# Substitutions in a minibinder against a BlaI/MecI/CopY family regulator

A leucine on a target helix stood out at this site, a hydrophobic side chain among mostly polar and charged neighbours. The target was a BlaI/MecI/CopY family transcriptional regulator from Bacillota, and the binder was a 69-residue helical minibinder. All structures and binding outcomes were computed, and none was measured.

Target sequence: MEKKEFNDCKNLSECESMIMKTIWDHGEDMSLSDLMEALRTRYGKDYARTTVSTFLLKLYDKGFARTYRKGRNTYICPLKTEEEYRQKLLQEEMDFWYQGRASNLVAALGNGNKISREDIKEIRRILDELDD

Starting binder: SEEKELEKIIKLMFKYYDLFKENGLLDIIKELYKMLKSLKDDPERFKTMAEMFMNFIEDVIEEFLEKNQ

Structure prediction before any mutation:
Amino acid sequence: MEKKEFNDCKNLSECESMIMKTIWDHGEDMSLSDLMEALRTRYGKDYARTTVSTFLLKLYDKGFARTYRKGRNTYICPLKTEEEYRQKLLQEEMDFWYQGRASNLVAALGNGNKISREDIKEIRRILDELDD
Amino acid sequence: SEEKELEKIIKLMFKYYDLFKENGLLDIIKELYKMLKSLKDDPERFKTMAEMFMNFIEDVIEEFLEKNQ
């Protein structure tokens, strides 16, 4: 019997992204009450509890977060790290716009002056260390 | 079993149908049920989604029935 993969939509919706960023920035499991307050103060989103809970169920289906009860409180646990998600987004952009080649992305960033000279020096240092 | 959990959730959806309708939650409840049903062949993920869905239903009941007291 094969496991059904998560509904791995490549992109989170805007609201789903705000929720996950808030959870990831919290650094530990976050209560639903604290999430609702953070969405209000950070993004000006005054969502009802049921609205946020609906987004969390969709995020679970996408493999990003789960909730659990602890006493009377609901907590959210991320299932993916922010770094994992950023790497996935970058890979998708590379695949779509840059033929899956990091050199093409780096060339595009260099043409737009998005890479500082300090960044270039650090990249060369890292590459030199890997050649050993 | 997953089928028995689906039957339990269906019964709750019917029991509280008017509450869900009055608060504009029918479409989202149906969508969530479809998501849960699609996980029927993945018992671990089904169990977690079903628990989260039951907690959501309990929160709706608590929030809207108790406020109408």

In the starting model, binder L32, M49, M52 and F56 surrounded that leucine, target L57. Binder E31 formed a salt bridge with target K58, while binder E58 and D59 paired with target arginines. Each variant was made from the best design so far, called the baseline, and all substitutions were in the binder.

## 1. K30I, N55P

The complex with the K30I, N55P variant was predicted to hold far less tightly than the baseline, and both substitutions were dropped. K30 had made no steady target contact, whereas N55 had packed against target R69 and shared a backbone hydrogen bond with it. The variant could not be placed reliably. Proline may have disrupted helix 3, although it was not tested alone.

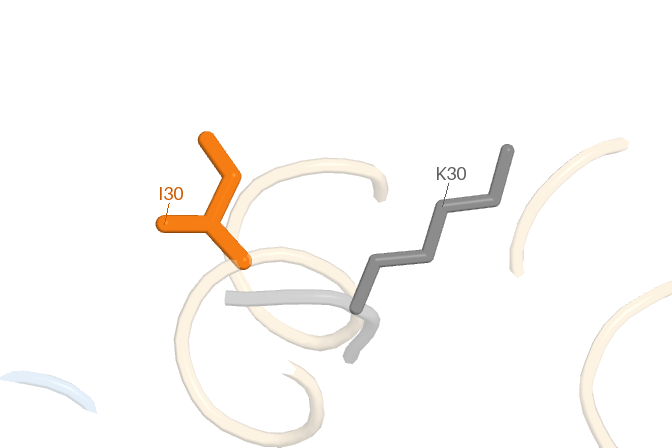
K30I overlaid on the earlier pose, old side chain gray and new orange, with no target residue (blue elsewhere) near enough to draw. Dashes in these pictures mark polar contacts in a single prediction; the discussion ignores those that don't recur across predictions.

## 2. D41E, E51R

According to the prediction, the D41E, E51R variant bound far worse than the baseline, and it was discarded. Neither loop residue D41 nor E51 in helix 3 had touched the target steadily, so the contacts did not explain why no dependable complex emerged.

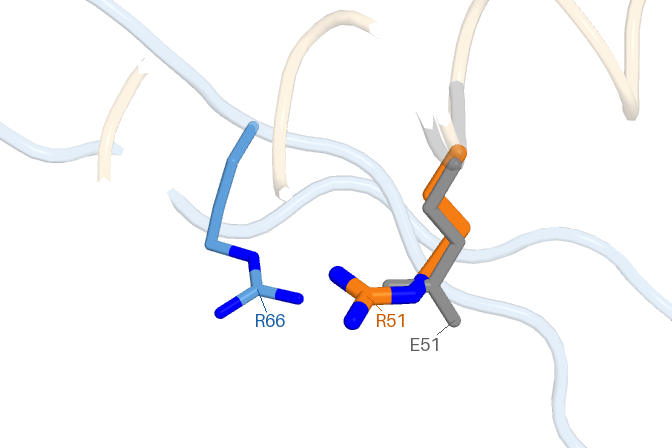
E51R overlaid on the earlier pose, with target R66.

## 3. F56Y

For F56Y, the computed binding call was an improvement, and the variant became the baseline. In helix 3, F56 had rested against target T50, S53 and L57. Tyrosine met T50, T54 and L57, and binder V60 gained contact with target T50. A ring tipped with a hydroxyl plausibly suited this boundary between leucine and polar threonines.

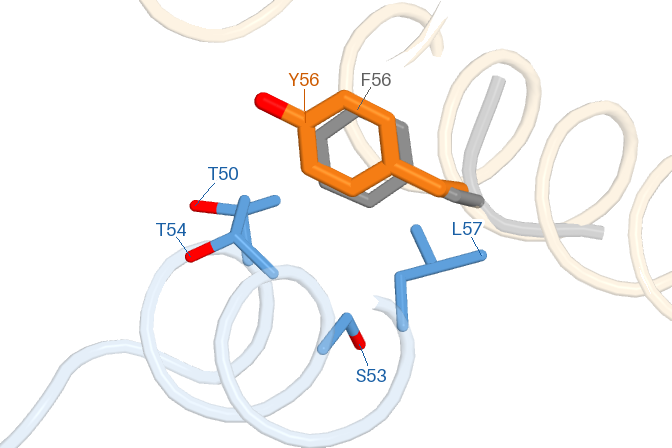
F56Y with target T50, S53, T54 and L57.

## 4. L32F, M35S, M49E, E63N

The L32F, M35S, M49E, E63N variant's predicted grip was far looser than before, and the baseline stood. L32 had contacted target L57, M35 target K58 and D61, and M49 target L57 and Y60. E63 had hydrogen-bonded to target T50. No credible binding arrangement remained. Putting a charge into the hydrophobic contact at position 49 was one possible cause among several.

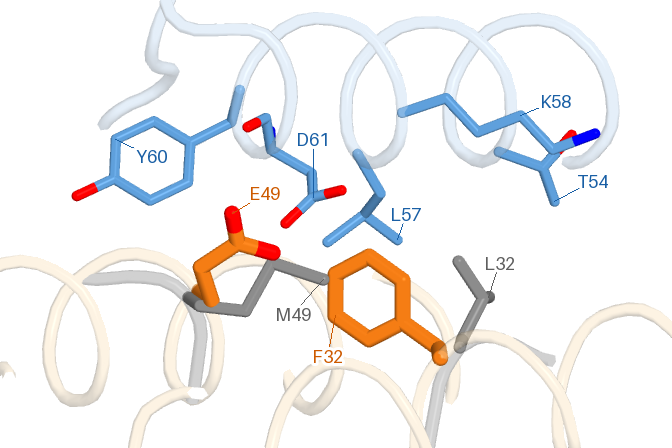
M49E and L32F overlaid on the earlier pose, with target T54, L57, K58, Y60 and D61.

## 5. I28S, M35E, Y56T, D59W

The complex with the I28S, M35E, Y56T, D59W variant was modelled as much weaker than the baseline, and the variant was dropped. Its placement was uncertain. The substitutions shortened I28 beside target T54, removed the Y56 ring, and eliminated the acid that had bridged target R49 and R69. M35E also put a negative charge near target D61. Any of these could have contributed.

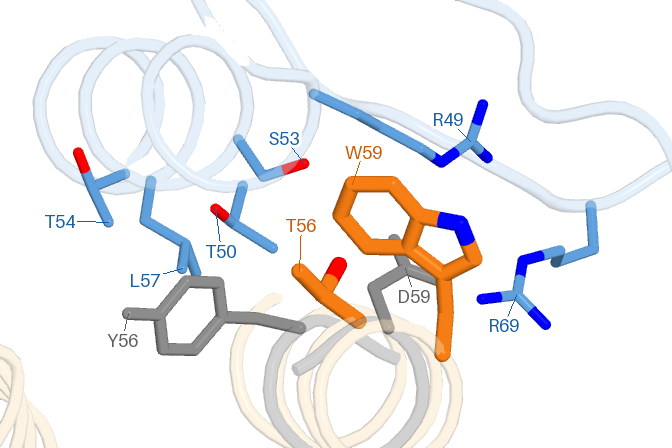
D59W and Y56T overlaid on the earlier pose, with target R49, T50, S53, T54, L57 and R69.

## 6. L25M, M49F

According to the prediction, the L25M, M49F variant bound better than the baseline, and both substitutions were carried forward. Position 25 had no steady target contact before or after. F49 kept methionine's partners, target L57 and Y60. Binder Y56 gained a hydrogen bond to target T54, while binder R45 lost its backbone hydrogen bond with target Y60. A rigid ring may have fitted the hydrophobic patch better, but neither substitution was isolated.

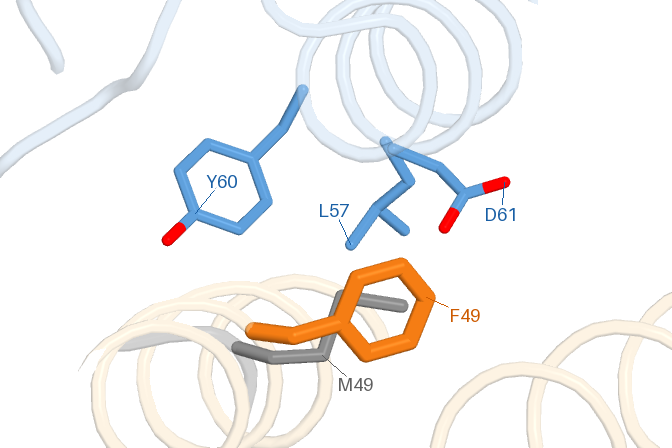
M49F with target L57, Y60 and D61.

## 7. I10E, N55F

For I10E with N55F, the computed binding call was essentially unchanged, and neither was kept. Position 10 in helix 1 remained without a steady target contact. F55 lay against target R69 as asparagine had, suggesting that a ring added little there.

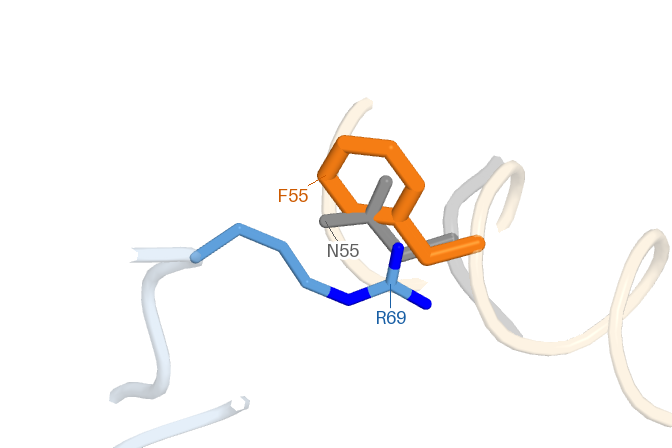
N55F with target R69.

## 8. L32G, E44D, E51R, N55V

The L32G, E44D, E51R, N55V variant's modelled grip was much looser than before, and it was set aside. L32 had packed against target L57 and N55 against target R69, while E44 and E51 had only grazed target Y60 and R66, respectively. No trustworthy pose resulted. Glycine could have cost both packing and helix stability, though E51R had also appeared in variant 2.

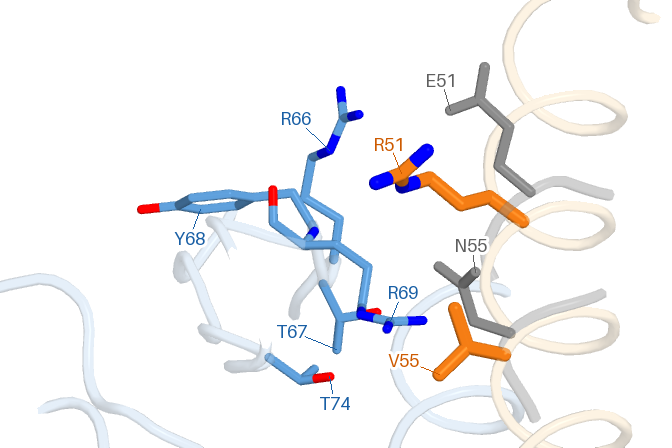
E51R and N55V overlaid on the earlier pose, with target R66, T67, Y68, R69 and T74.

## 9. I61V

The I61V complex was predicted to hold far less tightly than the baseline, so isoleucine stayed. Neither side chain contacted the target steadily, leaving the result unexplained by the interface. The smaller valine might have altered the packing that supported helix 3.

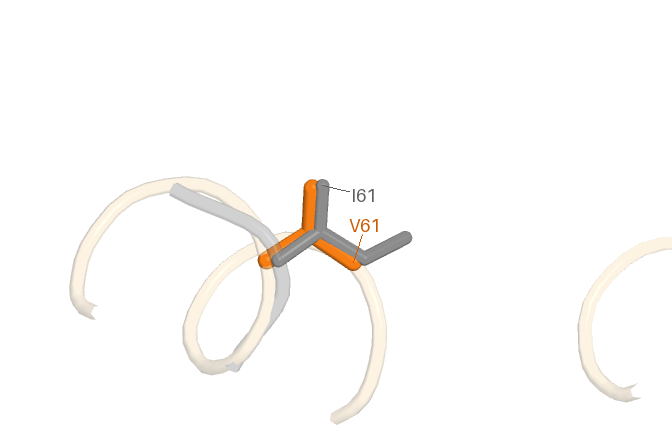
I61V, with no target residue close enough to draw.

## 10. Y17R, I28T, L39K, N68Q

According to the prediction, the Y17R, I28T, L39K, N68Q variant bound better, and it became the baseline. In helix 2, L39 had only brushed target D61, whereas lysine packed against it and formed a salt bridge. T28 retained just a marginal contact with target T54, and binder F53 gained contact with target L57. Positions 17 and 68 had no steady target partners. The new charge pair was chemically sensible, but the gain could not be assigned to it.

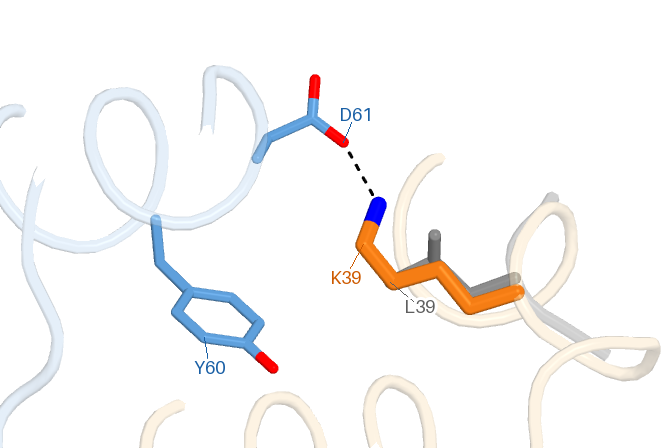
L39K with target Y60 and D61.

## 11. F53L

For F53L, the predicted binding call was about level with the baseline, and F53 was retained. Both side chains packed against target L57, so this hydrophobic contact apparently did not require a ring.

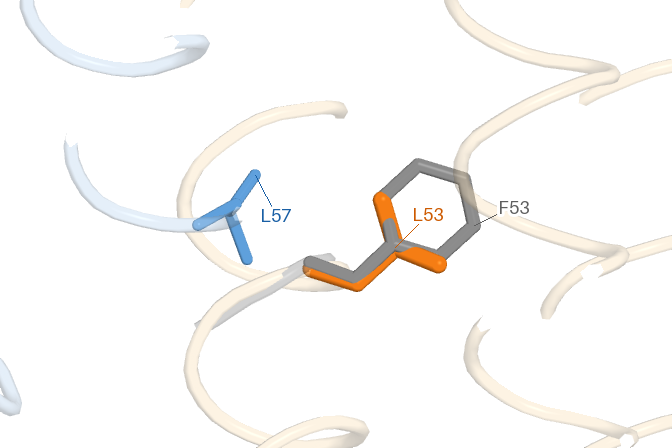
F53L with target L57.

## 12. K39L, V60A

The K39L, V60A variant's computed grip was about as tight as before, and the baseline was kept. L39 lost the salt bridge to target D61, and A60 scarcely reached target T50. Meanwhile, binder R45 bridged to target D61, binder F64 met target T50, and binder T28 packed against target T54. These contacts may have compensated.

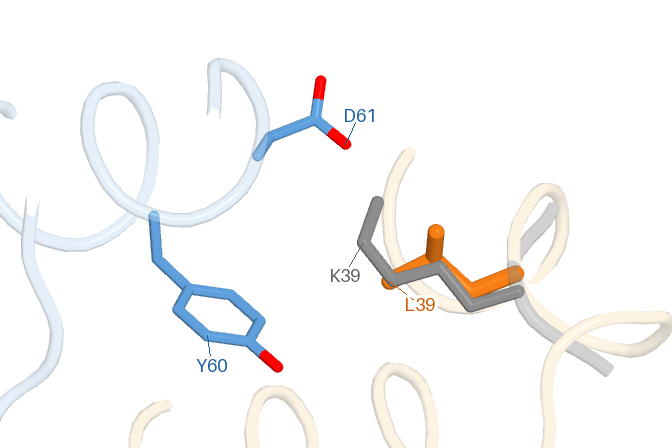
K39L with target Y60 and D61.

## 13. L32M, F49D, F53M, N55S

The complex with the L32M, F49D, F53M, N55S variant was predicted to be far weaker than the baseline, and the variant was discarded. L32, F49 and F53 had all touched target L57, and N55 had touched target R69. The model found no convincing placement. As in variant 4, an acid at position 49 was a plausible but unisolated cause, since burying a charge is costly.

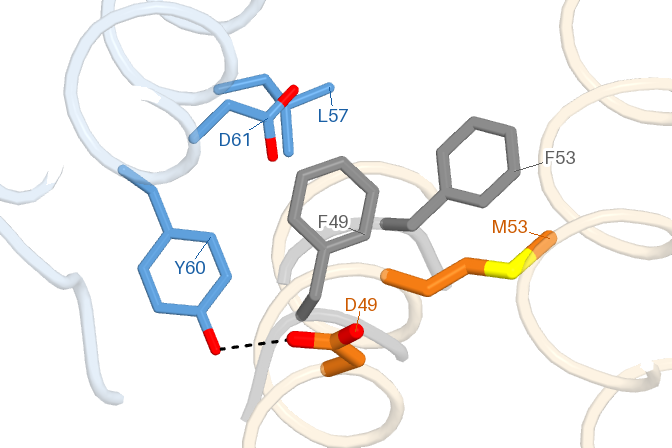
F49D and F53M with target L57, Y60 and D61.

## 14. V60A

According to the prediction, V60A alone bound much like the baseline, and valine stayed. Alanine again lost most of the contact with target T50, and binder F64 again packed there, perhaps covering the loss. Read alongside variant 12, this suggested that the K39 salt bridge was also dispensable.

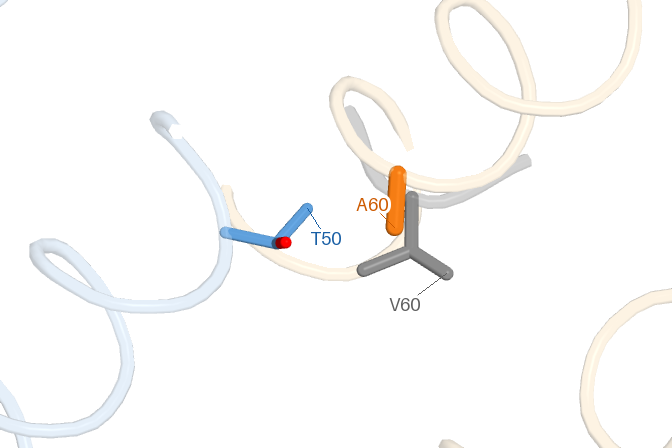
V60A with target T50.

## 15. F49V, M52I, Y56L, V60Y

The F49V, M52I, Y56L, V60Y variant's predicted grip was far looser than before, and it was dropped. It could not be positioned with confidence. The rings of F49 and Y56 were gone, along with the hydroxyl available to target T54. M52, which had spanned target L57, Y60, R66 and T67, became shorter and branched, while position 60 grew beside target T50. Together these probably spoiled the fit of helix 3.

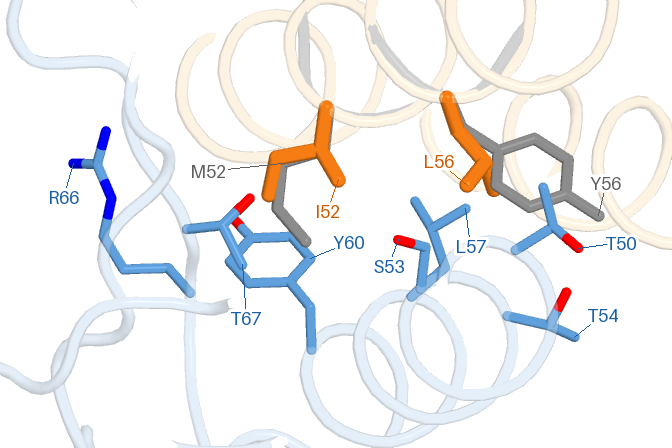
M52I and Y56L overlaid on the earlier pose, with target T50, S53, T54, L57, Y60, R66 and T67.

## 16. K39Y

The K39Y complex was predicted to hold about as tightly as the baseline, and lysine was retained. Tyrosine still packed against target D61 and replaced the salt bridge with a hydrogen bond, apparently an even exchange.

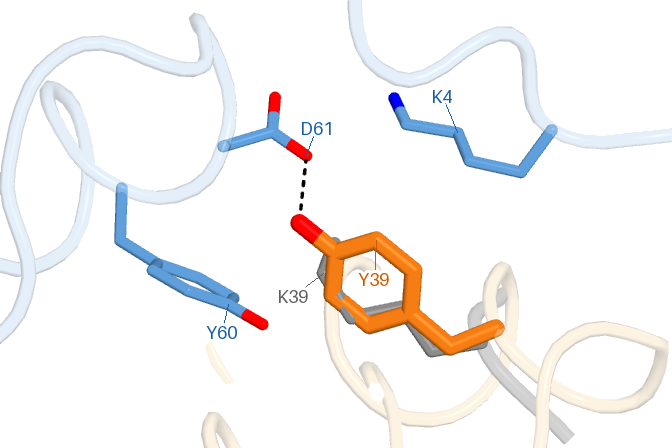
K39Y with target K4, Y60 and D61.

## The final design and what the predictions favored

The overall best was variant 10, carrying Y17R, L25M, I28T, L39K, M49F, F56Y and N68Q. Its predicted binding was far better than that of the starting design.

Final binder: SEEKELEKIIKLMFKYRDLFKENGMLDTIKELYKMLKSKKDDPERFKTFAEMFMNYIEDVIEEFLEKQQ

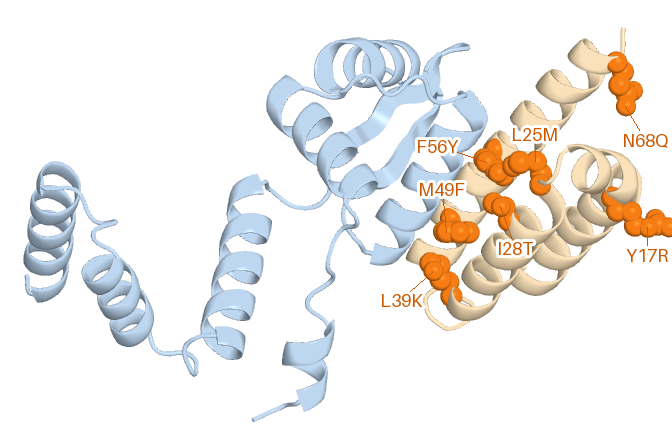
The final complex, target pale blue and binder pale orange, with side chains that differ from the start as orange spheres.

The predictions favored hydrophobic cover over target L57 and Y60, supplied by binder L32, F49, M52 and either phenylalanine or leucine at 53. At binder position 56 they preferred tyrosine, beside target T54, the only substitution to improve the design on its own.

Complementary charges lined the edges, with binder E31 facing target K58, E58 facing target R69, and D59 facing target R49 and R69, although none was tested singly. Binder positions 39, 55 and 60 allowed some choice: lysine, leucine or tyrosine at 39, asparagine or phenylalanine at 55, and valine or alanine at 60.

The predictions disfavored I61V, despite its lack of steady target contact. On evidence from combined substitutions only, they also argued against an acid at 49, glycine at 32, proline at 55, arginine at 51 and loss of the ring at 56.